Design review of a minibinder against CutA

The target was the divalent-cation tolerance protein CutA from a Saprospiraceae bacterium: MIESRKILILYCPVPDEEIALQLGSKLVHLRLAACTQYWPVTSQFFWEGQAQKEGEYILWVKTFVELGMRAQNFLTENHPYRTACILTLHASVNEAYYSWMKTELGE

The starting design was an 80-residue helical minibinder: SLEKRKARIALAYLRRVYERLRARGFGEEEALRRLARRFRRQGFYFGEDREAEERGEAASPEEKERILEELVRRIREALQ

Here is the predicted structure of the unmutated complex.
Amino acid sequence: MIESRKILILYCPVPDEEIALQLGSKLVHLRLAACTQYWPVTSQFFWEGQAQKEGEYILWVKTFVELGMRAQNFLTENHPYRTACILTLHASVNEAYYSWMKTELGE
Amino acid sequence: SLEKRKARIALAYLRRVYERLRARGFGEEEALRRLARRFRRQGFYFGEDREAEERGEAASPEEKERILEELVRRIREALQ
């Protein structure tokens, strides 16, 4: 059943590829994430009344609920932004991938 | 400390951007001004520049330029 294989995803903008690489690699090595991925994005927002367009990267973190706070704390503590955005998303995955994640993160 | 760790990561990033801008042909002053604007806009954590950052939110255009020049000076020093 899809409902029984729930995971947590952290979605965290970072300023460039090097930071996405370093933070994602550390999360995996610390066993706080089973897998991390990153990709470039363009962010649009207003700042001081003017439209802005900035290149960034999204760091995508796949983990379990019980590891989520530790993964979020790691990202907060090592993020170069004064106030980093870390979105928490709930998802379900296919059984084979869920089993692989359990194997890699142990418990 | 946590604040110092975040500042070191931010500085390493600023160096990479500065080097890329210089490689693209921007002069030192122009590159530093682009870094200073990005610093304020993205809210990078760079040690003890909170006052200049906070002043910029309500500042006149002339005051914003003075704040930018101050940030350029501080970034130049940090990258040396």

The site on the target combined an acidic, aromatic strand surface (F45, W47, Q52, E54, E56 and nearby E48), a patch formed by P15, D16, E18 and I19, and a helix end and loop running from T76 to R82. Every structure here was a prediction, and every outcome was computed, with nothing measured. Each mutant was made from the best design so far, the incumbent, and compared with it. Mutations always refer to the binder.

Mutant 1, Q42R with R50E, ranked higher than the starting design. In helix 2, Q42 had hydrogen-bonded to and packed against target Y81. Arginine kept both interactions and reached target E54 and E56 to form salt bridges. In helix 3, R50 had placed a positive charge beside target R82, whereas glutamate packed there without that repulsion. Both mutations plausibly improved the charge match, though their shares could not be separated. Both were carried forward.

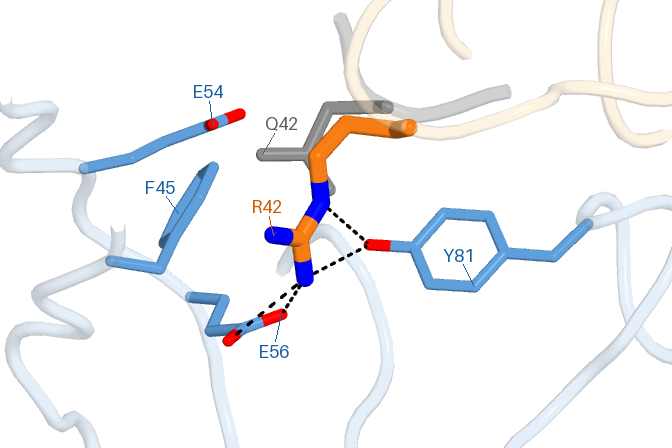
Q42R beside target F45, E54, E56 and Y81, with the old side chain gray, the new one orange and the target's residues blue. Throughout, dashed lines are the polar contacts of just the one model drawn; the text follows the consensus of the predictions, so the two can differ.

Mutant 2 combined Y13Q, R16K and K64Y and was far less likely to bind, by the model. No reliable complex was predicted. In the incumbent's helix 1, Y13 had covered target P15, D16 and I19, and R16 had paired with target D16 and lain against E18. K64, in helix 4, had formed a salt bridge with target E48. Losing the ring, shortening one basic side chain or removing the other could each have mattered.

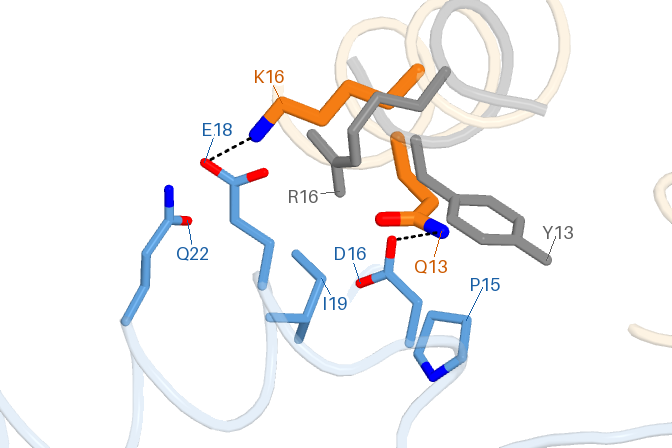
Y13Q and R16K with target P15, D16, E18, I19 and Q22.

Mutant 3, carrying K6L and F44Y, ranked much lower. The model could not place it with confidence. K6 had donated hydrogen bonds to the backbone of target T76, H79 and Y81, which a leucine side chain cannot do. F44, in the loop after helix 2, had nestled against target P15, P80 and Y81, where an added hydroxyl might not have fitted.

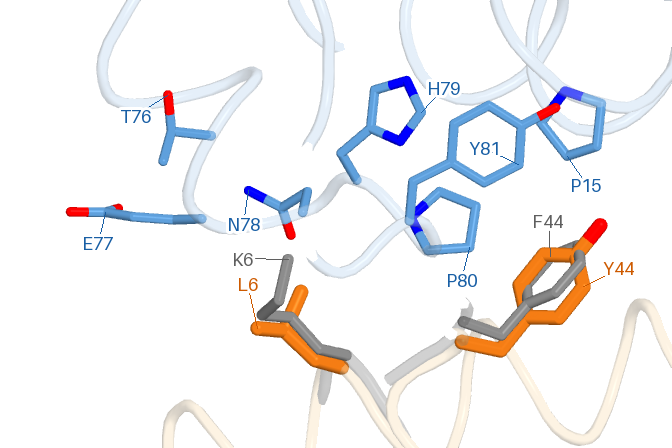
K6L and F44Y with target P15 and T76 through Y81.

Mutant 4 introduced L2V and Y45A and was superior by the score. Valine still rested on target E77. Alanine kept the backbone hydrogen bond to target P80 and the packing on R82, so the tyrosine ring appeared dispensable. Binder K6 also gained packing against target N78 and H79, perhaps because the smaller side chains allowed a closer fit. This became the incumbent.

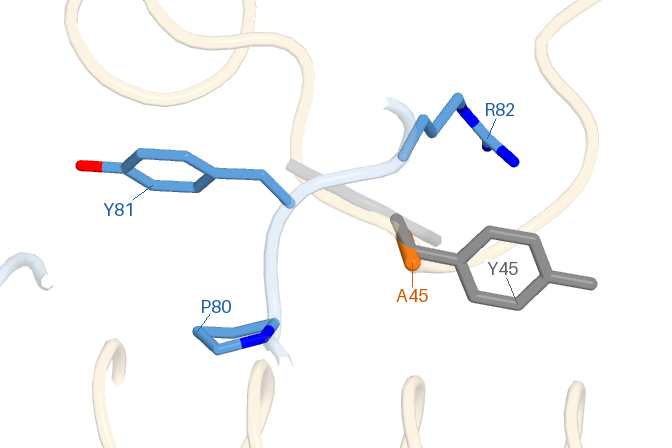
Y45A beside target P80, Y81 and R82.

Mutant 5, I9E with R38Y, was expected to be a much weaker binder. It had no dependable docked structure. I9, in helix 1, had packed against target I19, N78 and P80, a largely nonpolar spot where burying a carboxylate would probably be costly. Tyrosine also could not reproduce the salt bridge from R38, in helix 2, to target E54.

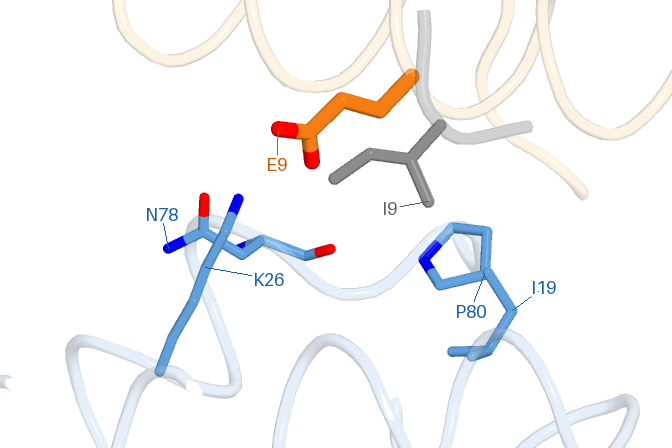
I9E with target I19, K26, N78 and P80.

Mutant 6 paired I9K with K64A and ranked far below the incumbent. Its binding mode was also unresolved. Alanine removed the charge that had paired with target E48, while lysine put a charge where isoleucine had packed. With both signs tried at position 9, a preference for a hydrophobic residue was a reasonable inference, although neither mutation was tested alone.

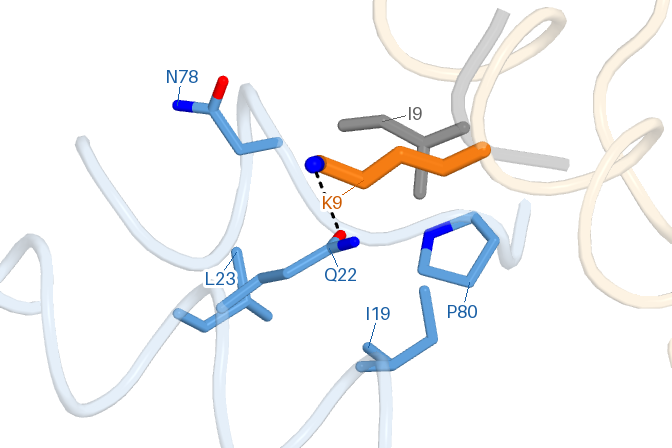
I9K with target I19, Q22, L23, N78 and P80.

Mutant 7 contained R16I, F46Y and E48P and was greatly inferior by the score. Isoleucine lost the salt bridge to target D16 and only grazed E18. In the binder's loop, Y46 stayed marginal to target R82, while P48 gained a backbone hydrogen bond to it. Binder R20 took over the pairing with target D16, and Y13 bonded to the backbone of target P15, but I9 lost target I19 and K6 lost N78. Disturbed seating of helix 1 may have outweighed the new bonds.

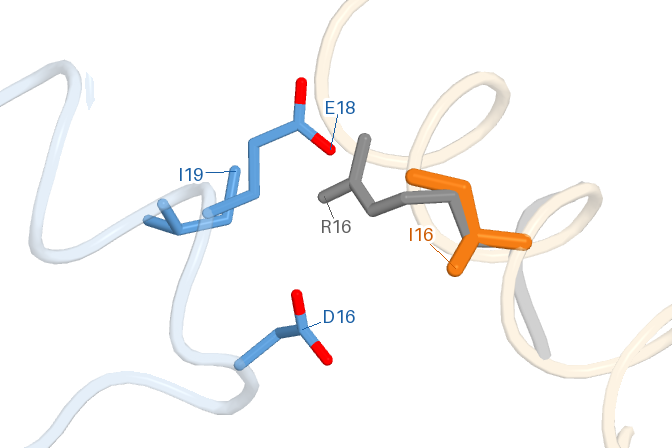
R16I beside target D16, E18 and I19.

Mutant 8, R41W with F46E, ranked far lower. The prediction settled on no trustworthy arrangement. R41, in helix 2, had lain against target F45, W47 and Q52 while pairing with E54. Arginine suits such a surface because it can both stack on rings and bind a carboxylate, whereas tryptophan is bulkier and uncharged. F46 had had little target contact, though replacing it could have unsettled the binder's loop.

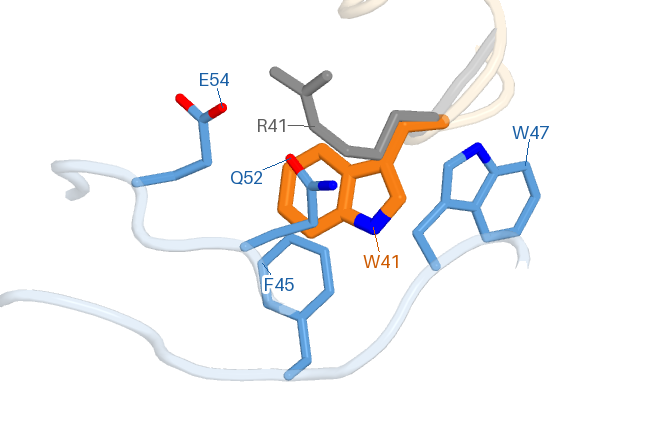
R41W with target F45, W47, Q52 and E54.

Mutant 9 brought together L14A, E57Q and K64R and was much more likely to bind, by the model. Positions 14, in helix 1, and 57, in helix 3, made no persistent target contact before or after. R64 preserved the salt bridge to target E48 and added packing against it. Binder F46 gained a backbone hydrogen bond to target R82, while K6 lost its packing on target N78 and A10 on P80. These modest shifts did not explain so large a gain. All three mutations were carried forward.

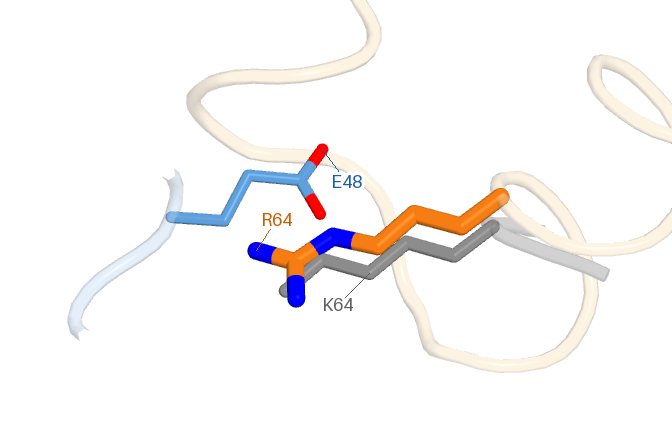
K64R beside target E48.

Mutant 10, with V2N, R5S, R42N and G47Q, was predicted to be a far weaker binder. N2 still touched target E77, and S5 retained the hydrogen bond to target N78. N42 hydrogen-bonded to target E54 and touched Y81, but lost the salt bridges to E54 and E56 and the packing on F45. Replacing the loop glycine removed its backbone bond to target R82, and that of F46 went too. The lost charge at 42 was a likely contributor, consistent with mutant 1.

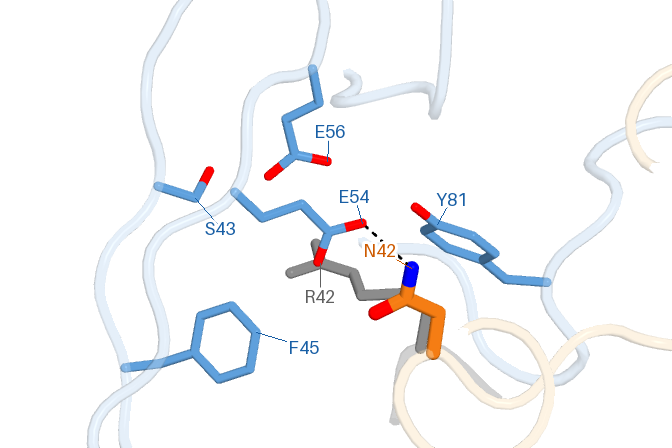
R42N with target S43, F45, E54, E56 and Y81.

Mutant 11 combined Y13N, R40F, F44A and D49I and ranked well below the incumbent. N13 still touched target P15 and I19 and gained a hydrogen bond to D16. F40, in helix 2, kept the packing on target W47 but lost the salt bridge to E48. A44 largely gave up the phenylalanine's contacts with target P15, P80 and Y81, and I49 no longer rested on target R82. Binder R41 and R42 also lost some packing. Removing two rings near target P15 probably hollowed out the interface.

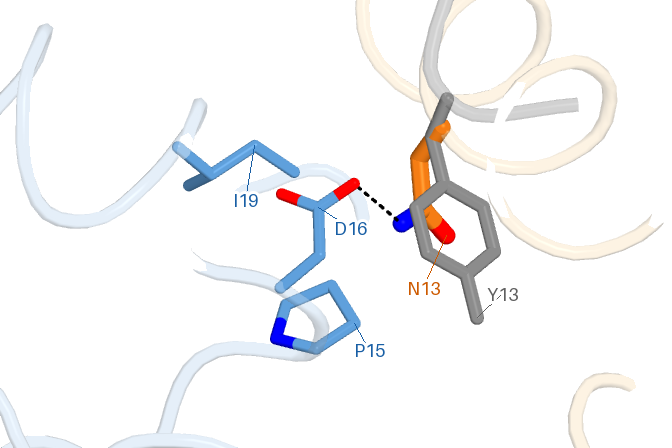
Y13N beside target P15, D16 and I19.

Mutant 12, K4E with R37E, ranked about level with the incumbent. Position 4, in helix 1, stayed clear of the target, and position 37, in helix 2, only brushed target W47 with either residue. Packing on target E54 passed from binder R42 to R41. These peripheral positions seemed to tolerate charge reversal, but the mutant was not adopted.

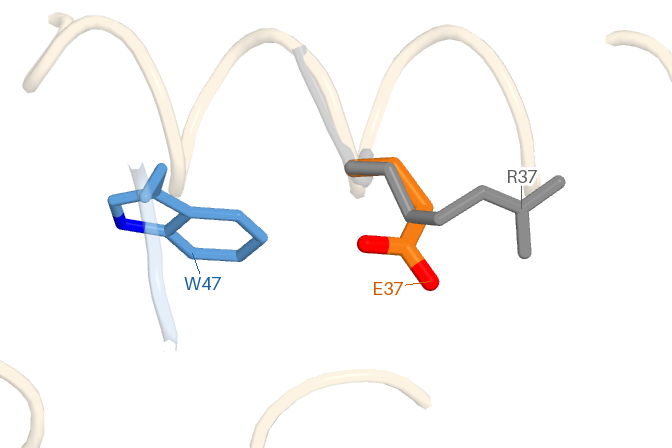
R37E beside target W47.

Mutant 13 carried R5K and E48Q and was comparable by the score. Lysine lost the hydrogen bond that R5 had made to target N78, and binder residue 48 remained at the fringe of target R82. The backbone bond from F46 to target R82 also disappeared. Neither bond appeared essential, and the incumbent stayed.

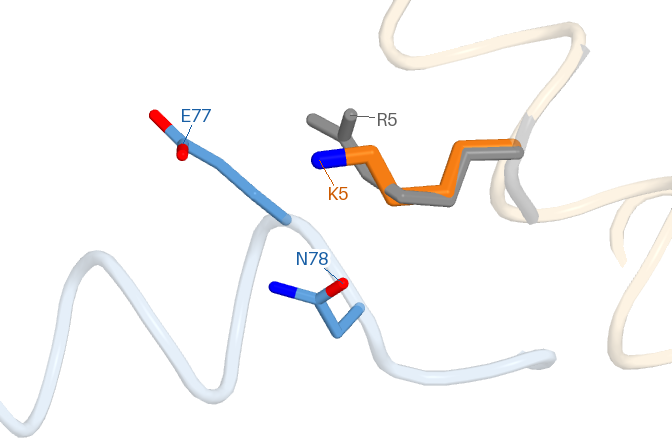
R5K beside target E77 and N78.

Mutant 14, comprising Y13F, R16L, A36R and R64Q, ranked far lower. No credible complex emerged. Phenylalanine kept a ring for target P15 and I19 but lacked the hydroxyl. Leucine and glutamine removed the charges that had paired with target D16 and E48, respectively. A36, in helix 2, had made no lasting target contact. The lost salt bridges offered an explanation, so the result did not establish a need for the hydroxyl.

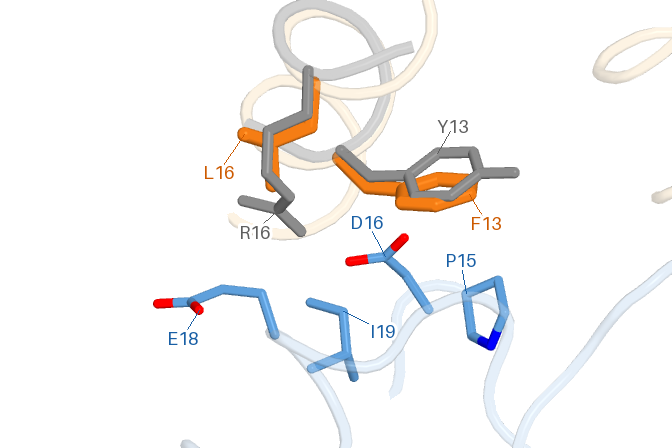
Y13F and R16L with target P15, D16, E18 and I19.

Mutant 15, Y13R with R41T, was far less likely to bind, by the model. Its placement on the target was uncertain. Arginine replaced the ring over target P15 and I19 with a flexible, charged chain. Threonine was probably too short to span target F45, W47 and Q52 and, like tryptophan earlier, could not form the salt bridge to E54.

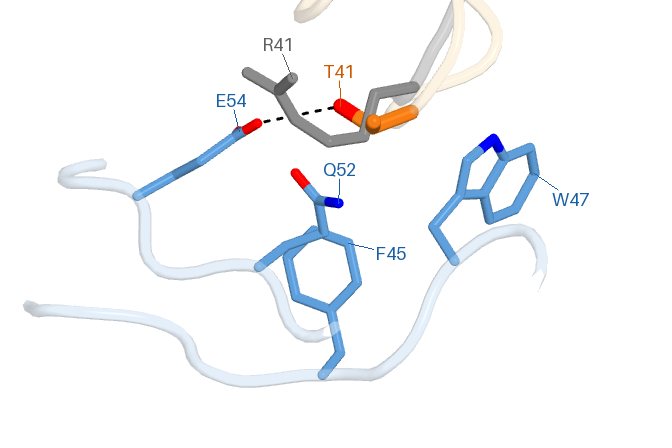
R41T with target F45, W47, Q52 and E54.

Mutant 16 introduced K4E, E53F, R64K and V72A and ranked higher. In helix 3, E53 had by then no stable target contact. Phenylalanine packed against target R82, as rings often do with arginine, and binder E50 gained a salt bridge to that same residue. K64 kept both the packing and the salt bridge with target E48, while positions 4 and 72 stayed off the interface. Binder R40 lost its salt bridge to target E48, and F46 its backbone bond to R82. Better engagement of the target R82 side chain was a plausible, though not isolated, cause. This became the incumbent.

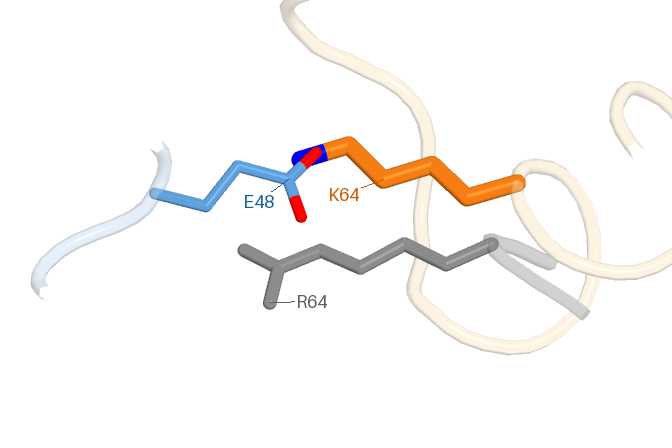
R64K beside target E48.

Mutant 17, R42P with F44H, was markedly inferior by the score. Proline touched target W47 but abandoned F45, Y81 and the salt bridges to E54 and E56, and it may have distorted the end of helix 2. Histidine hydrogen-bonded to and packed on target Y81 but lost P15, P80 and the backbone bond to R82. Binder E50 and F53 also disengaged from target R82, suggesting that the disturbance had spread.

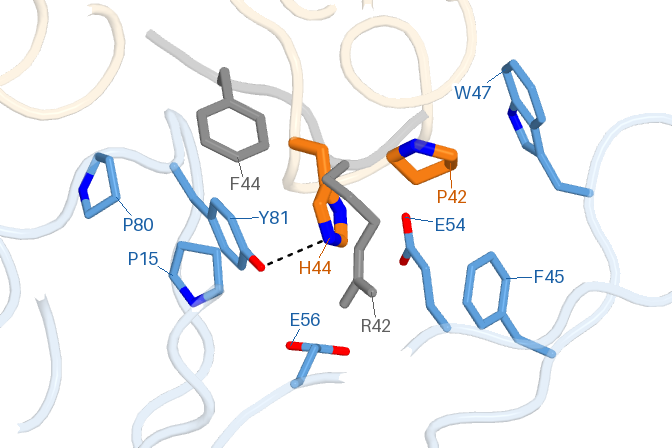
F44H and R42P with target P15, F45, W47, E54, E56, P80 and Y81.

Mutant 18 combined R16Q, E50K and F53L and was expected to be a much weaker binder. Glutamine lost the salt bridge to target D16 and scarcely reached it or E18. K50 exchanged the salt bridge to target R82 for a like charge and only glancing contact, and L53 made little of the ring's packing there. Weakening two separate parts of the interface probably accounted for the drop.

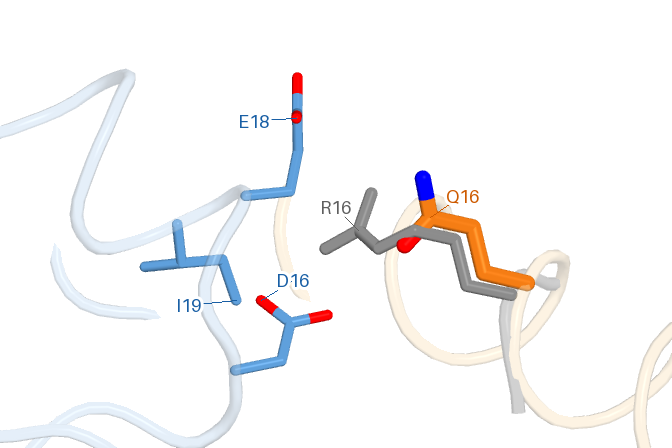
R16Q beside target D16, E18 and I19.

The best design was mutant 16, which had a confidently predicted interface and ranked far above the start. It retained L2V, K4E, L14A, Q42R, Y45A, R50E, E53F, E57Q and V72A, with position 64 back at lysine.

Its sequence was: SVEERKARIALAYARRVYERLRARGFGEEEALRRLARRFRRRGFAFGEDEEAFERGQAASPEEKERILEELARRIREALQ

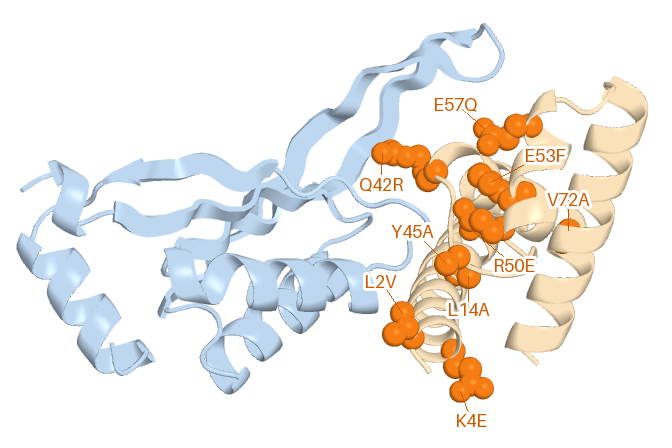
The whole final complex, with the target pale blue, the binder pale orange and side chains that differ from the start shown as orange spheres.

The predictions favored a nonpolar center flanked by matched charges, although mutations always came in groups, so each preference remained an inference. The center used binder I9, Y13 and F44 against target P15, I19, P80 and Y81, with K6 bonding to the target's backbone nearby. Arginines at binder 38, 41 and 42 suited the acidic, aromatic strands, R16 suited target D16, and either lysine or arginine at 64 suited target E48. Around target R82, the predictions favored glutamate at binder 50, phenylalanine at 53 and a loop that preserved the backbone bonds from positions 43 to 45, where alanine sufficed at 45. Binder positions 4, 5 and 37 looked tolerant. The changes to avoid, by the model, were a charge at 9, smaller or more polar residues at 13 and 44, loss of K6 or of the arginines at 16, 41 and 42, an uncharged residue at 64, and a positive charge at 50 facing target R82.